# Fitting a nanobody around a methionine of an SCP2 domain

A methionine on a helix lies at the heart of this binding site. It belongs to the target, an SCP2 sterol-binding domain-containing protein from Bacilli, and the binder is a 117-residue nanobody. All structures and binding effects here are computed rather than measured, so they may be mistaken.

Target sequence: MSAQEVLQKIVEKVNREPGEVQGMNVIYQFELSNQETHQVRLHHDQAAYTEGSPEKADCTLICSQENFIKLVEGKLNPTTAMMTGKLKIKGNLSLAVKLQSILKAYQ

Starting binder: EVQLVESGGGLVQPGGSLTLSCAASGFTSSIVAMAWYRQAPGKKRELVAFIYSSGIEQYMDSVKGRFTISRDNAKNSVYLQMNSLRAEDTAVYYCAAAKPLSDQQSWGQGTLVTVSS

Modelled complex:
């Protein structure tokens, strides 16, 4: 499953049951090793996927495609990944930690 | 195996300061980062700050400007200087260490910090 397909699936799950993202107004950006860039916007209890980087992100996650998939599948602890260098964060570090809670709630 | 022992917790008034220490022993040569976490009663354990072996420091927004993490490589120790303490900083503080090939961190037993009048 591609990173885009994975992110779109998460966006669909969030839009179906937005409880874990309630009140958030955040743009997450994902920069993967194949030079792909993806954004997920959380706004008014909804999520939207966009390819590229059309907006300024509040939190940018930089990792390999393999580590991104592990992160979404719950096989990679984000805080451990940050400390070991498997995941680099630009921007608000607290938002990266919040992403862990979001991913856990939506699988 | 890495063993971590925290110390320096205690009772302190709001606005006060406290220094936590964490001594690492065992197989410490592969540690790439050390961190402080905290867990308040009824709350999930949360990251507070971490420091890479290179000396680069990272802080959560809730403590930025009030807390300082530092390390002493000769003693295999990491410290958390906590200033301008607030009641919401009350928690058990845990030291953790990360290695490059593990998805799991090593943990200490914790030290209690109580911020109260």
């Amino acid at each position: 499953m591609s990173a885009q397909e994975v992110l779109q699936k998460i966006v669909e799950k969030v839009n179906r049951e937005p409880g874990e993202v309630q009140g958030m107004n955040v743009i997450y950006q994902f920069e993967l090793s194949n030079q792909e860039t993806h954004q997920v916007r959380l706004h008014h209890d909804q999520a939207a996927y966009t390819e590229g980087s059309p907006e300024k992100a509040d939190c940018t996650l930089i990792c390999s495609q393999e580590n991104f998939i592990k992160l979404v599948e719950g096989k990679l602890n984000p805080t451990t990944a940050m400390m070991t260098g498997k995941l680099k964060i630009k921007g608000n570090l607290s938002l990266a930690v919040k992403l862990q809670s979001i991913l856990k709630a939506y699988q | 195996e890495v063993q971590l022992v925290e110390s320096g917790g205690g009772l302190v008034q709001p606005g006060g300061s406290l220094t936590l220490s964490c001594a690492a022993s065992g197989f410490t040569s592969s540690i790439v980062a050390m961190a402080w976490y905290r867990q308040a009663p009824g709350k999930k354990r949360e990251l507070v700050a971490f420091i890479y072996s290179s000396g680069i420091e990272q802080y959560m927004d809730s403590v930025k400007g009030r807390f300082t993490i530092s390390r002493d490589n000769a003693k295999n120790s990491v410290y958390l200087q906590m200033n301008s303490l607030r009641a919401e900083d009350t928690a058990v503080y845990y030291c953790a260490a990360a290695k490059p090939l593990s998805d799991q961190q090593s943990w200490g037993q914790g030290t209690l910090v109580t911020v109260s009048s």

Numbering runs sequentially along each chain, with no antibody scheme. The methionine is target Met83, and the starting binder surrounds it with Ala33 and Ala35 from the CDR1 loop, Phe50 and Tyr52 from CDR2, and Ala98 and Gln105 from CDR3. Each round edits the running best, initially this binder, and is judged against it.

## CDR2 and CDR3 beside the target's helices

Round 1 combines Tyr59→His in CDR2 with Ser102→Gly in CDR3. The binder bearing them is predicted to stick to the target less well than the running best. Tyr59 only grazes target Leu93, as Ser102 does target Thr80 and Thr84. The variant cannot be placed reliably, and such faint contacts do not explain the loss.

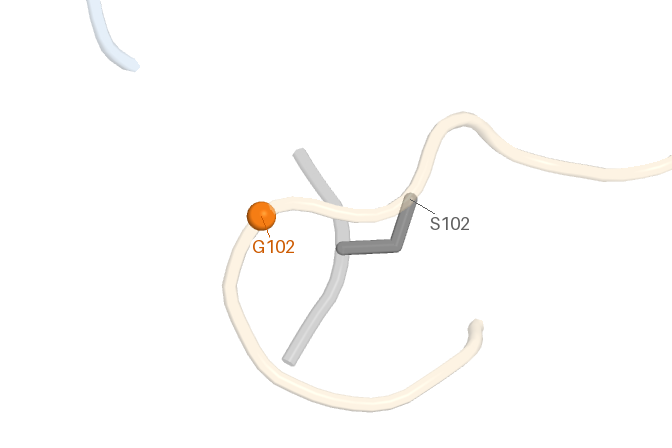
Ser102→Gly with the variant laid onto the earlier pose, the old side chain gray and the new orange; target residues, blue in other close-ups, are too distant to be drawn. In every panel, a dashed line is a polar contact in that particular model; a bond that most other predictions lack is treated as absent in the text.

Round 2 makes Lys99→Thr and Gln105→Ser in CDR3. Think of the pair as a downgrade to predicted binding. Lys99 merely brushes target Thr84, whereas Gln105 hydrogen-bonds to target Thr80 and lies against Met83. Serine may be too short to do the same, but the variant's pose is uncertain and neither edit is tested alone.

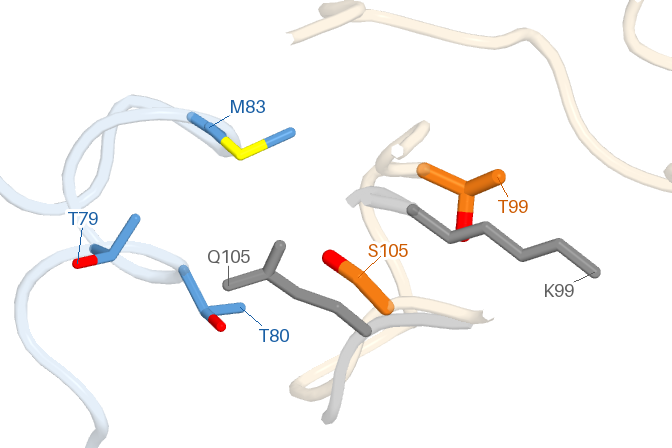
Gln105→Ser and Lys99→Thr, with target Thr79, Thr80 and Met83.

## CDR1 at target Met83 and Thr84

Round 3 pairs Val32→Met with Ala33→Leu. Computed affinity falls far below that of the running best. Val32 rests on target Thr84 and Ala33 on Met83, and no dependable pose emerges once both are enlarged. Crowding is plausible, though this round cannot assign it to either position.

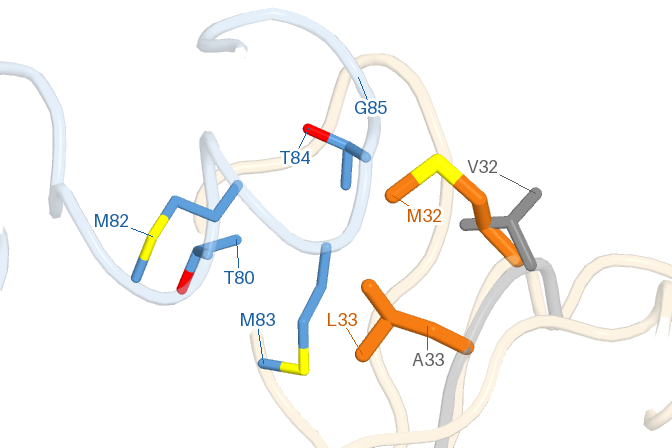
Val32→Met and Ala33→Leu laid onto the earlier pose, with target Thr80 and Met82 through Gly85.

Round 4 tries Val32→Ser. The sequence containing it is expected to bind about as tightly as before. Serine exchanges packing on target Thr84 for a hydrogen bond to the backbone of Met83. Elsewhere, binder Phe50 reaches target Leu93, Gln58 bonds to the backbone of target Ile89, and Asp61 meets target Ser94, while the backbone of Asp103 loses its bond to target Thr80. These changes may cancel out, and the starting binder remains the running best.

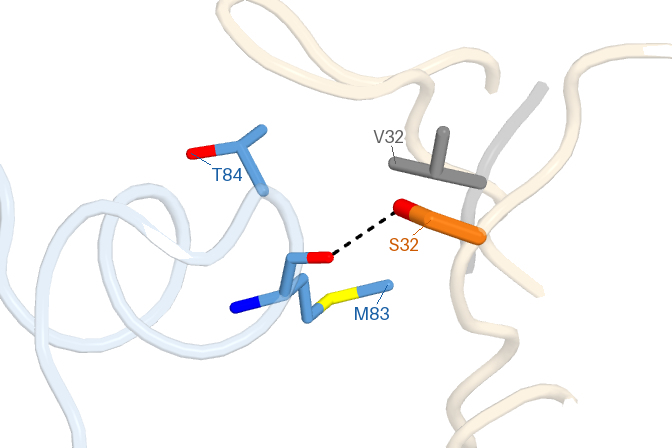
Val32→Ser, with target Met83 and Thr84.

In round 5, Val32→Asn appears beneficial to modelled binding. Asparagine also bonds to the backbone of target Met83, with the same changes at binder Phe50, Gln58 and Asp103. In addition, framework Leu47 settles against target Leu93, while Tyr52 stops packing on target Met83. Since serine makes that backbone bond without benefit, the bond alone is no explanation; the longer amide may let the binder sit more comfortably. Asn32 is carried forward.

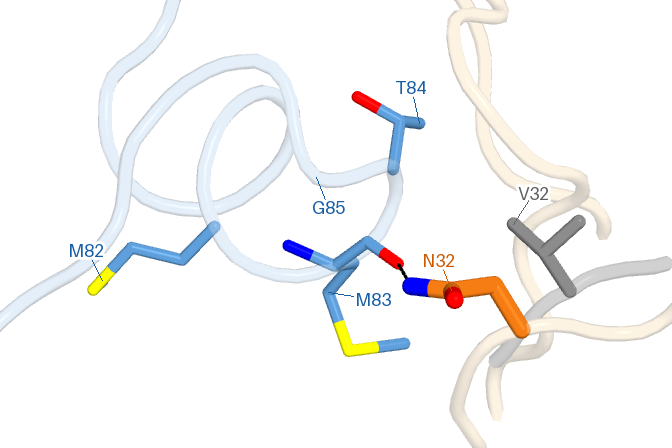
Val32→Asn, with target Met82, Met83, Thr84 and Gly85.

## The flanks at target Ile89 and Lys86

Round 6 enters Gln58→Phe in CDR2, and the predicted verdict is an improved binder. Glutamine hydrogen-bonds to the backbone of target Ile89, on a strand. Phenylalanine gives up that bond and lies against target Ile89 and Leu93. Covering these hydrophobic residues is probably worth more than a polar contact that water can also supply. Phe58 joins the running best.

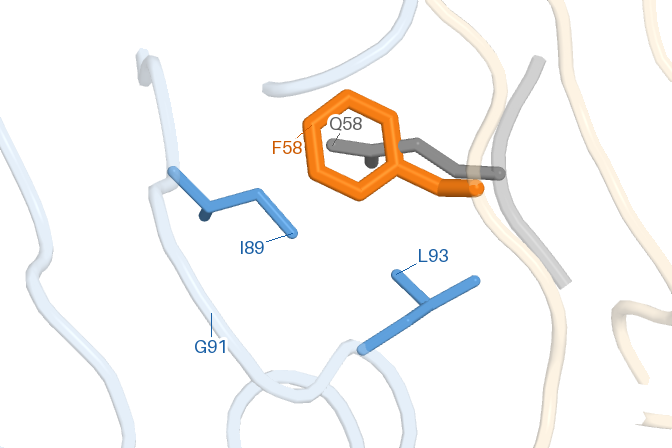
Gln58→Phe, with target Ile89, Gly91 and Leu93.

Round 7 combines Lys99→Thr and Leu101→Asn in CDR3. The binder bearing both is predicted to stick better than the running best. Position 99 skims target Thr84 before and after. Leu101 has a backbone-to-backbone bond with target Thr84 and leans on Lys86, whereas Asn101 keeps only a light touch on Thr84. The contacts do not account for the gain, and neither edit can be credited alone. Both are kept.

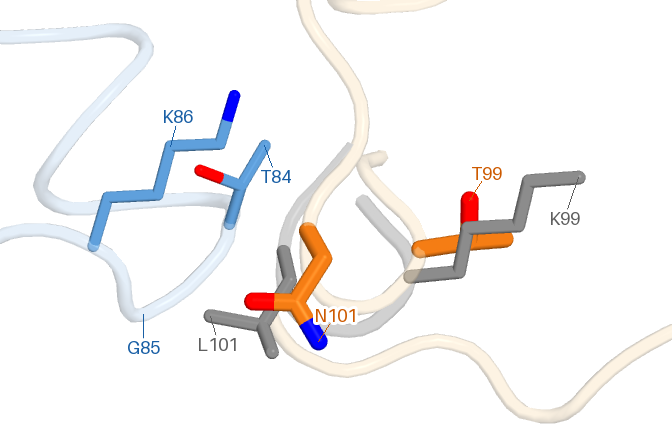
Leu101→Asn and Lys99→Thr, with target Thr84, Gly85 and Lys86.

## The walls around target Met83

Round 8 tests Ala33→Leu by itself. Think of it as a severe downgrade to predicted binding. Alanine's methyl group sits directly against target Met83, and the leucine variant finds no trustworthy pose. There seems to be no room for a larger group, which suggests that this edit could have been enough to cause the loss in round 3.

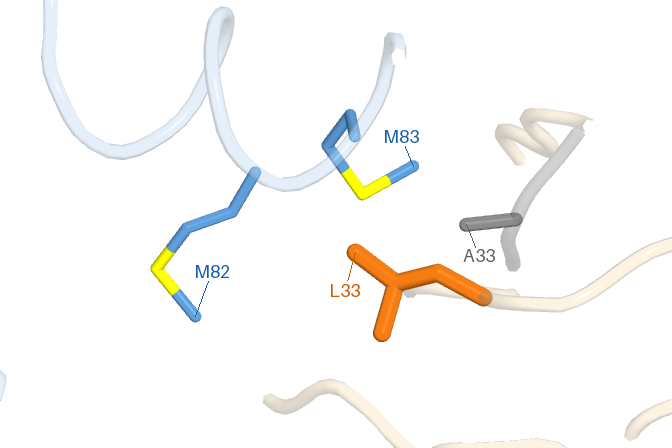
Ala33→Leu, with target Met82 and Met83.

Round 9 makes Phe50→Asp in CDR2, leaving computed affinity greatly diminished. The ring spans target Met82, Met83 and Leu93; aspartate instead hydrogen-bonds to target Thr79, and the pose shifts. Binder Leu47 leaves target Leu93, Phe58 leaves target Ile89, and Tyr52 loses its bond to the backbone of target Met82. A short, charged side chain is apparently a poor match for this greasy surface.

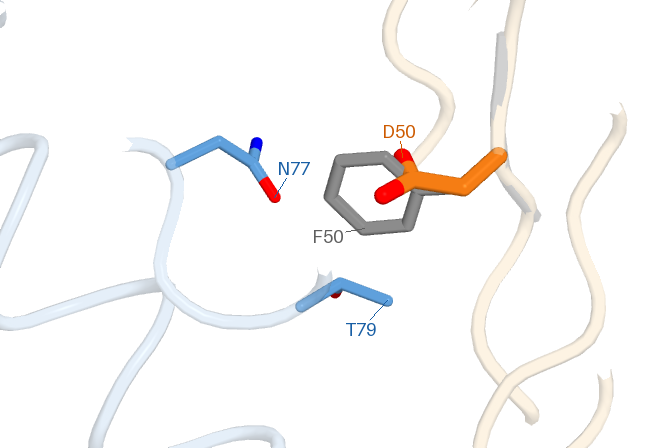
Phe50→Asp with the old binder laid onto the new pose, beside target Asn77 and Thr79.

Round 10 tries Gln105→Leu. The sequence containing it is expected to bind far more loosely. Leucine still packs against target Thr80 and Met83 but cannot hydrogen-bond to Thr80. Binder Tyr37, Leu47 and Tyr52 gain packing on target Met83, Thr79 and Met82 respectively, while Phe58 comes off target Ile89. Extra nonpolar contact does not seem to replace a well-placed amide.

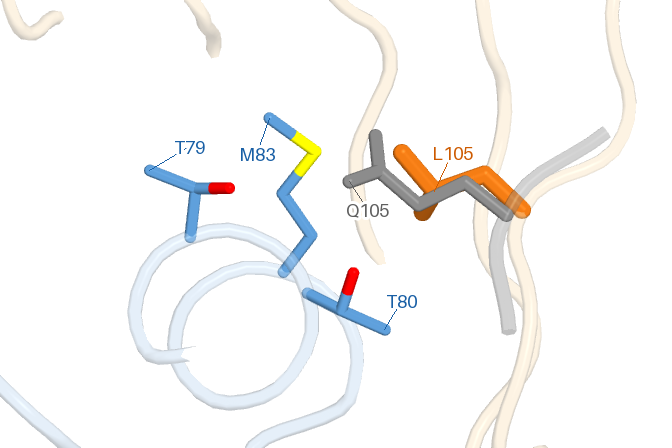
Gln105→Leu, with target Thr79, Thr80 and Met83.

In round 11, Gln104→His appears inconsequential for modelled binding. Either residue only brushes target Thr80 and Thr84, so this CDR3 position probably has little to gain or lose from the exchange. The running best keeps Gln104.

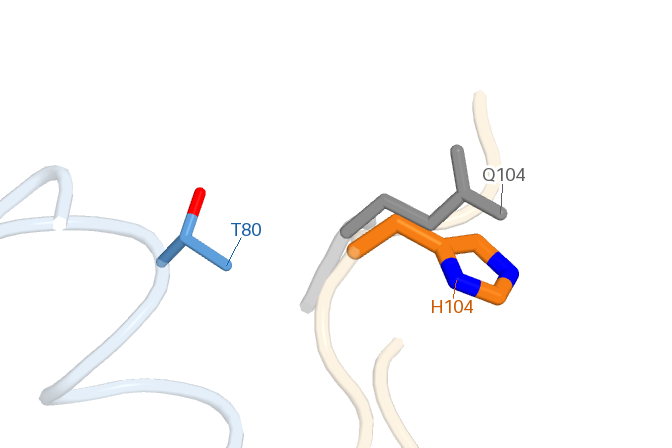
Gln104→His, with target Thr80.

Round 12 enters Ser29→Phe in CDR1 together with Gln105→Leu, and the predicted verdict is a badly impaired binder. Position 29 makes no lasting contact in either form. Leu105 retains packing on target Met83 but loses glutamine's hold on Thr80. Binder Asn32 and Tyr52 lose their bonds to the target backbone, and Phe50 leaves target Leu93, although Leu47 gains target Thr79. Given round 10, Leu105 is the likelier cause.

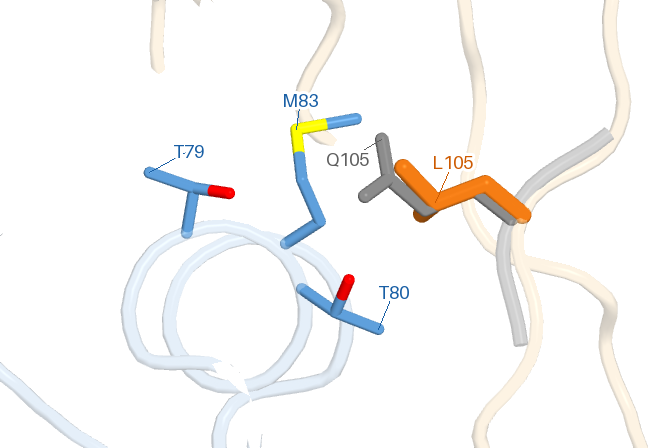
Gln105→Leu in the double variant, with target Thr79, Thr80 and Met83.

## The rim along target Gly85 to Leu93

Round 13 makes Asn32→Tyr. The binder bearing it is predicted to stick about as well as the running best. Tyrosine surrenders the bond to the backbone of target Met83, but spreads over target Met83, Thr84 and Gly85 and hydrogen-bonds to Lys88. The trade looks even, so this position seems to accept quite different ways of meeting the target. Asn32 stays.

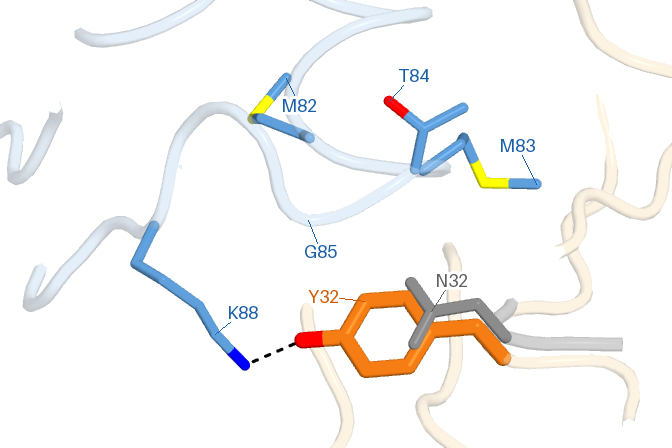
Asn32→Tyr, with target Met82 through Gly85 and Lys88.

Round 14 tests Phe58→Asn. Think of it as a step down in expected binding. The ring's packing on target Ile89 and Leu93 dwindles to a glancing contact with Leu93. Both amides tried here, glutamine and asparagine, trail phenylalanine, supporting the inference that this patch prefers hydrophobic cover.

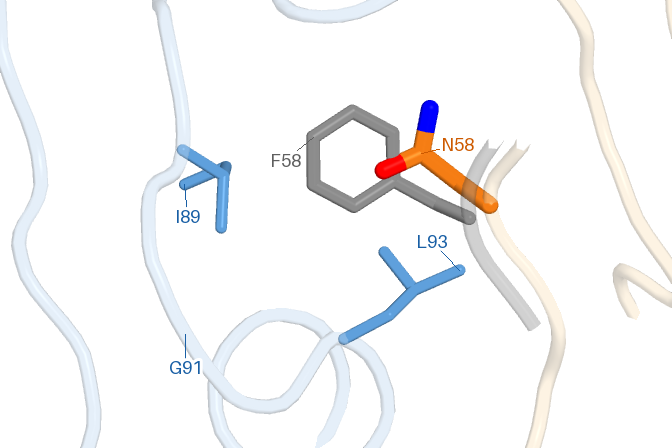
Phe58→Asn, with target Ile89, Gly91 and Leu93.

## The hydrophobic centre

Round 15 makes Ala96→Ile at the base of CDR3, and computed affinity is diminished. The binder's alanine hardly reaches target Met83, whereas isoleucine presses against it. Meanwhile, the hydrogen bond from binder Gln105 moves from target Thr80 to the backbone of Thr79. Added bulk may cost more by disturbing this neighbour than it earns in packing.

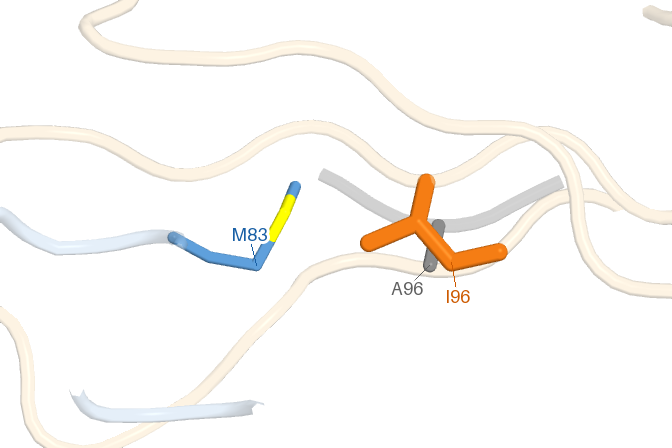
Ala96→Ile, with target Met83.

Round 16 tries Ala33→Phe. The sequence containing it is predicted to bind much more loosely. Alanine fits against target Met83, but with phenylalanine the complex has no reliable arrangement. Aromatic rings often pair well with methionine, yet they need space that this position probably lacks.

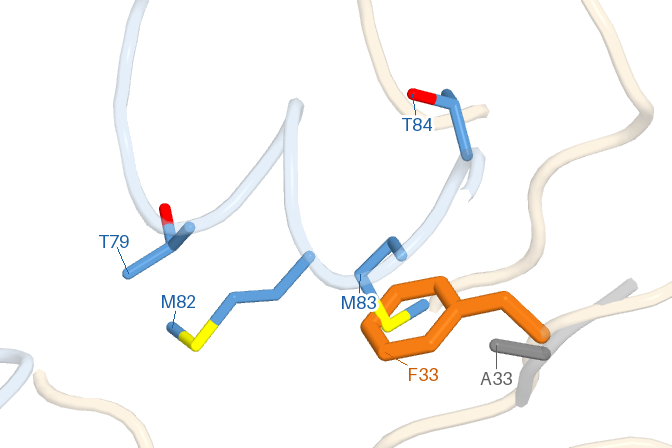
Ala33→Phe laid onto the earlier pose, with target Thr79, Met82, Met83 and Thr84.

In round 17, Ala33→Ile appears highly detrimental to modelled binding. Again, alanine's contact with target Met83 gives way to an uncertain pose. Leucine, phenylalanine and isoleucine differ in shape but are all hydrophobic and larger than alanine, which points to size as the shared problem.

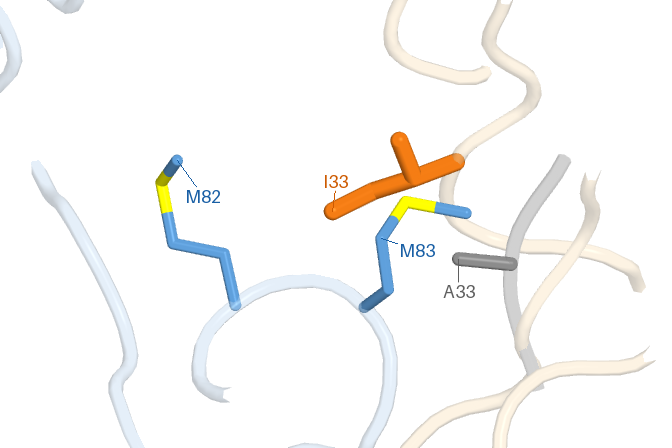
Ala33→Ile, with target Met82 and Met83.

Round 18 enters Phe50→Ser, and the predicted verdict is a much poorer binder. Where the ring covers target Met82, Met83 and Leu93, serine scarcely reaches Met83. Binder Leu47 and Met60 lose target Leu93 and Phe58 loses target Ile89, although Tyr37 and Tyr52 gain packing on target Thr79 and Met82. Because neutral serine suffers along with aspartate, losing the ring is a better explanation than charge alone.

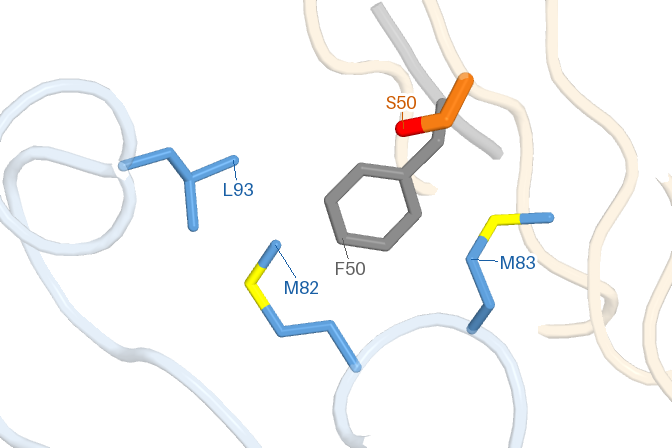
Phe50→Ser, with target Met82, Met83 and Leu93.

## The whole interface

The best design overall comes from round 7 and carries Val32→Asn, Gln58→Phe, Lys99→Thr and Leu101→Asn. It is predicted to bind far better than the start, with a confidently modelled interface.

Final binder: EVQLVESGGGLVQPGGSLTLSCAASGFTSSINAMAWYRQAPGKKRELVAFIYSSGIEFYMDSVKGRFTISRDNAKNSVYLQMNSLRAEDTAVYYCAAATPNSDQQSWGQGTLVTVSS

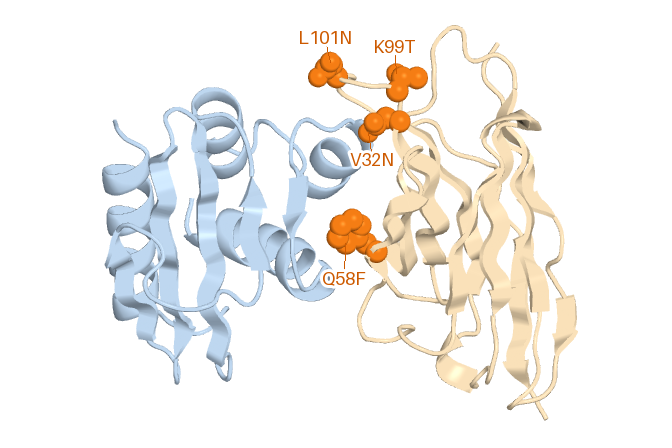
The final complex, with the target pale blue, the binder pale orange and the side chains that differ from the start as orange spheres.

The predictions favor a close fit around target Met83, with a small alanine at binder position 33, an aromatic ring at 50, and a glutamine at 105 that both packs and hydrogen-bonds to target Thr80. They also favor phenylalanine at 58, over target Ile89 and Leu93, and asparagine or tyrosine at 32. Thr99 and Asn101 are favored as a pair, for unclear reasons.

Binder Ala35, Leu47, Met60 and Ala98 supply further packing, Tyr52 and Asp61 add hydrogen bonds, and Asp103 forms a salt bridge with target Lys86, though none of these is tested by an edit. The predictions disfavor added bulk at binder positions 33 and 96, small polar side chains at 50 and 58, and leucine in place of the amide at 105.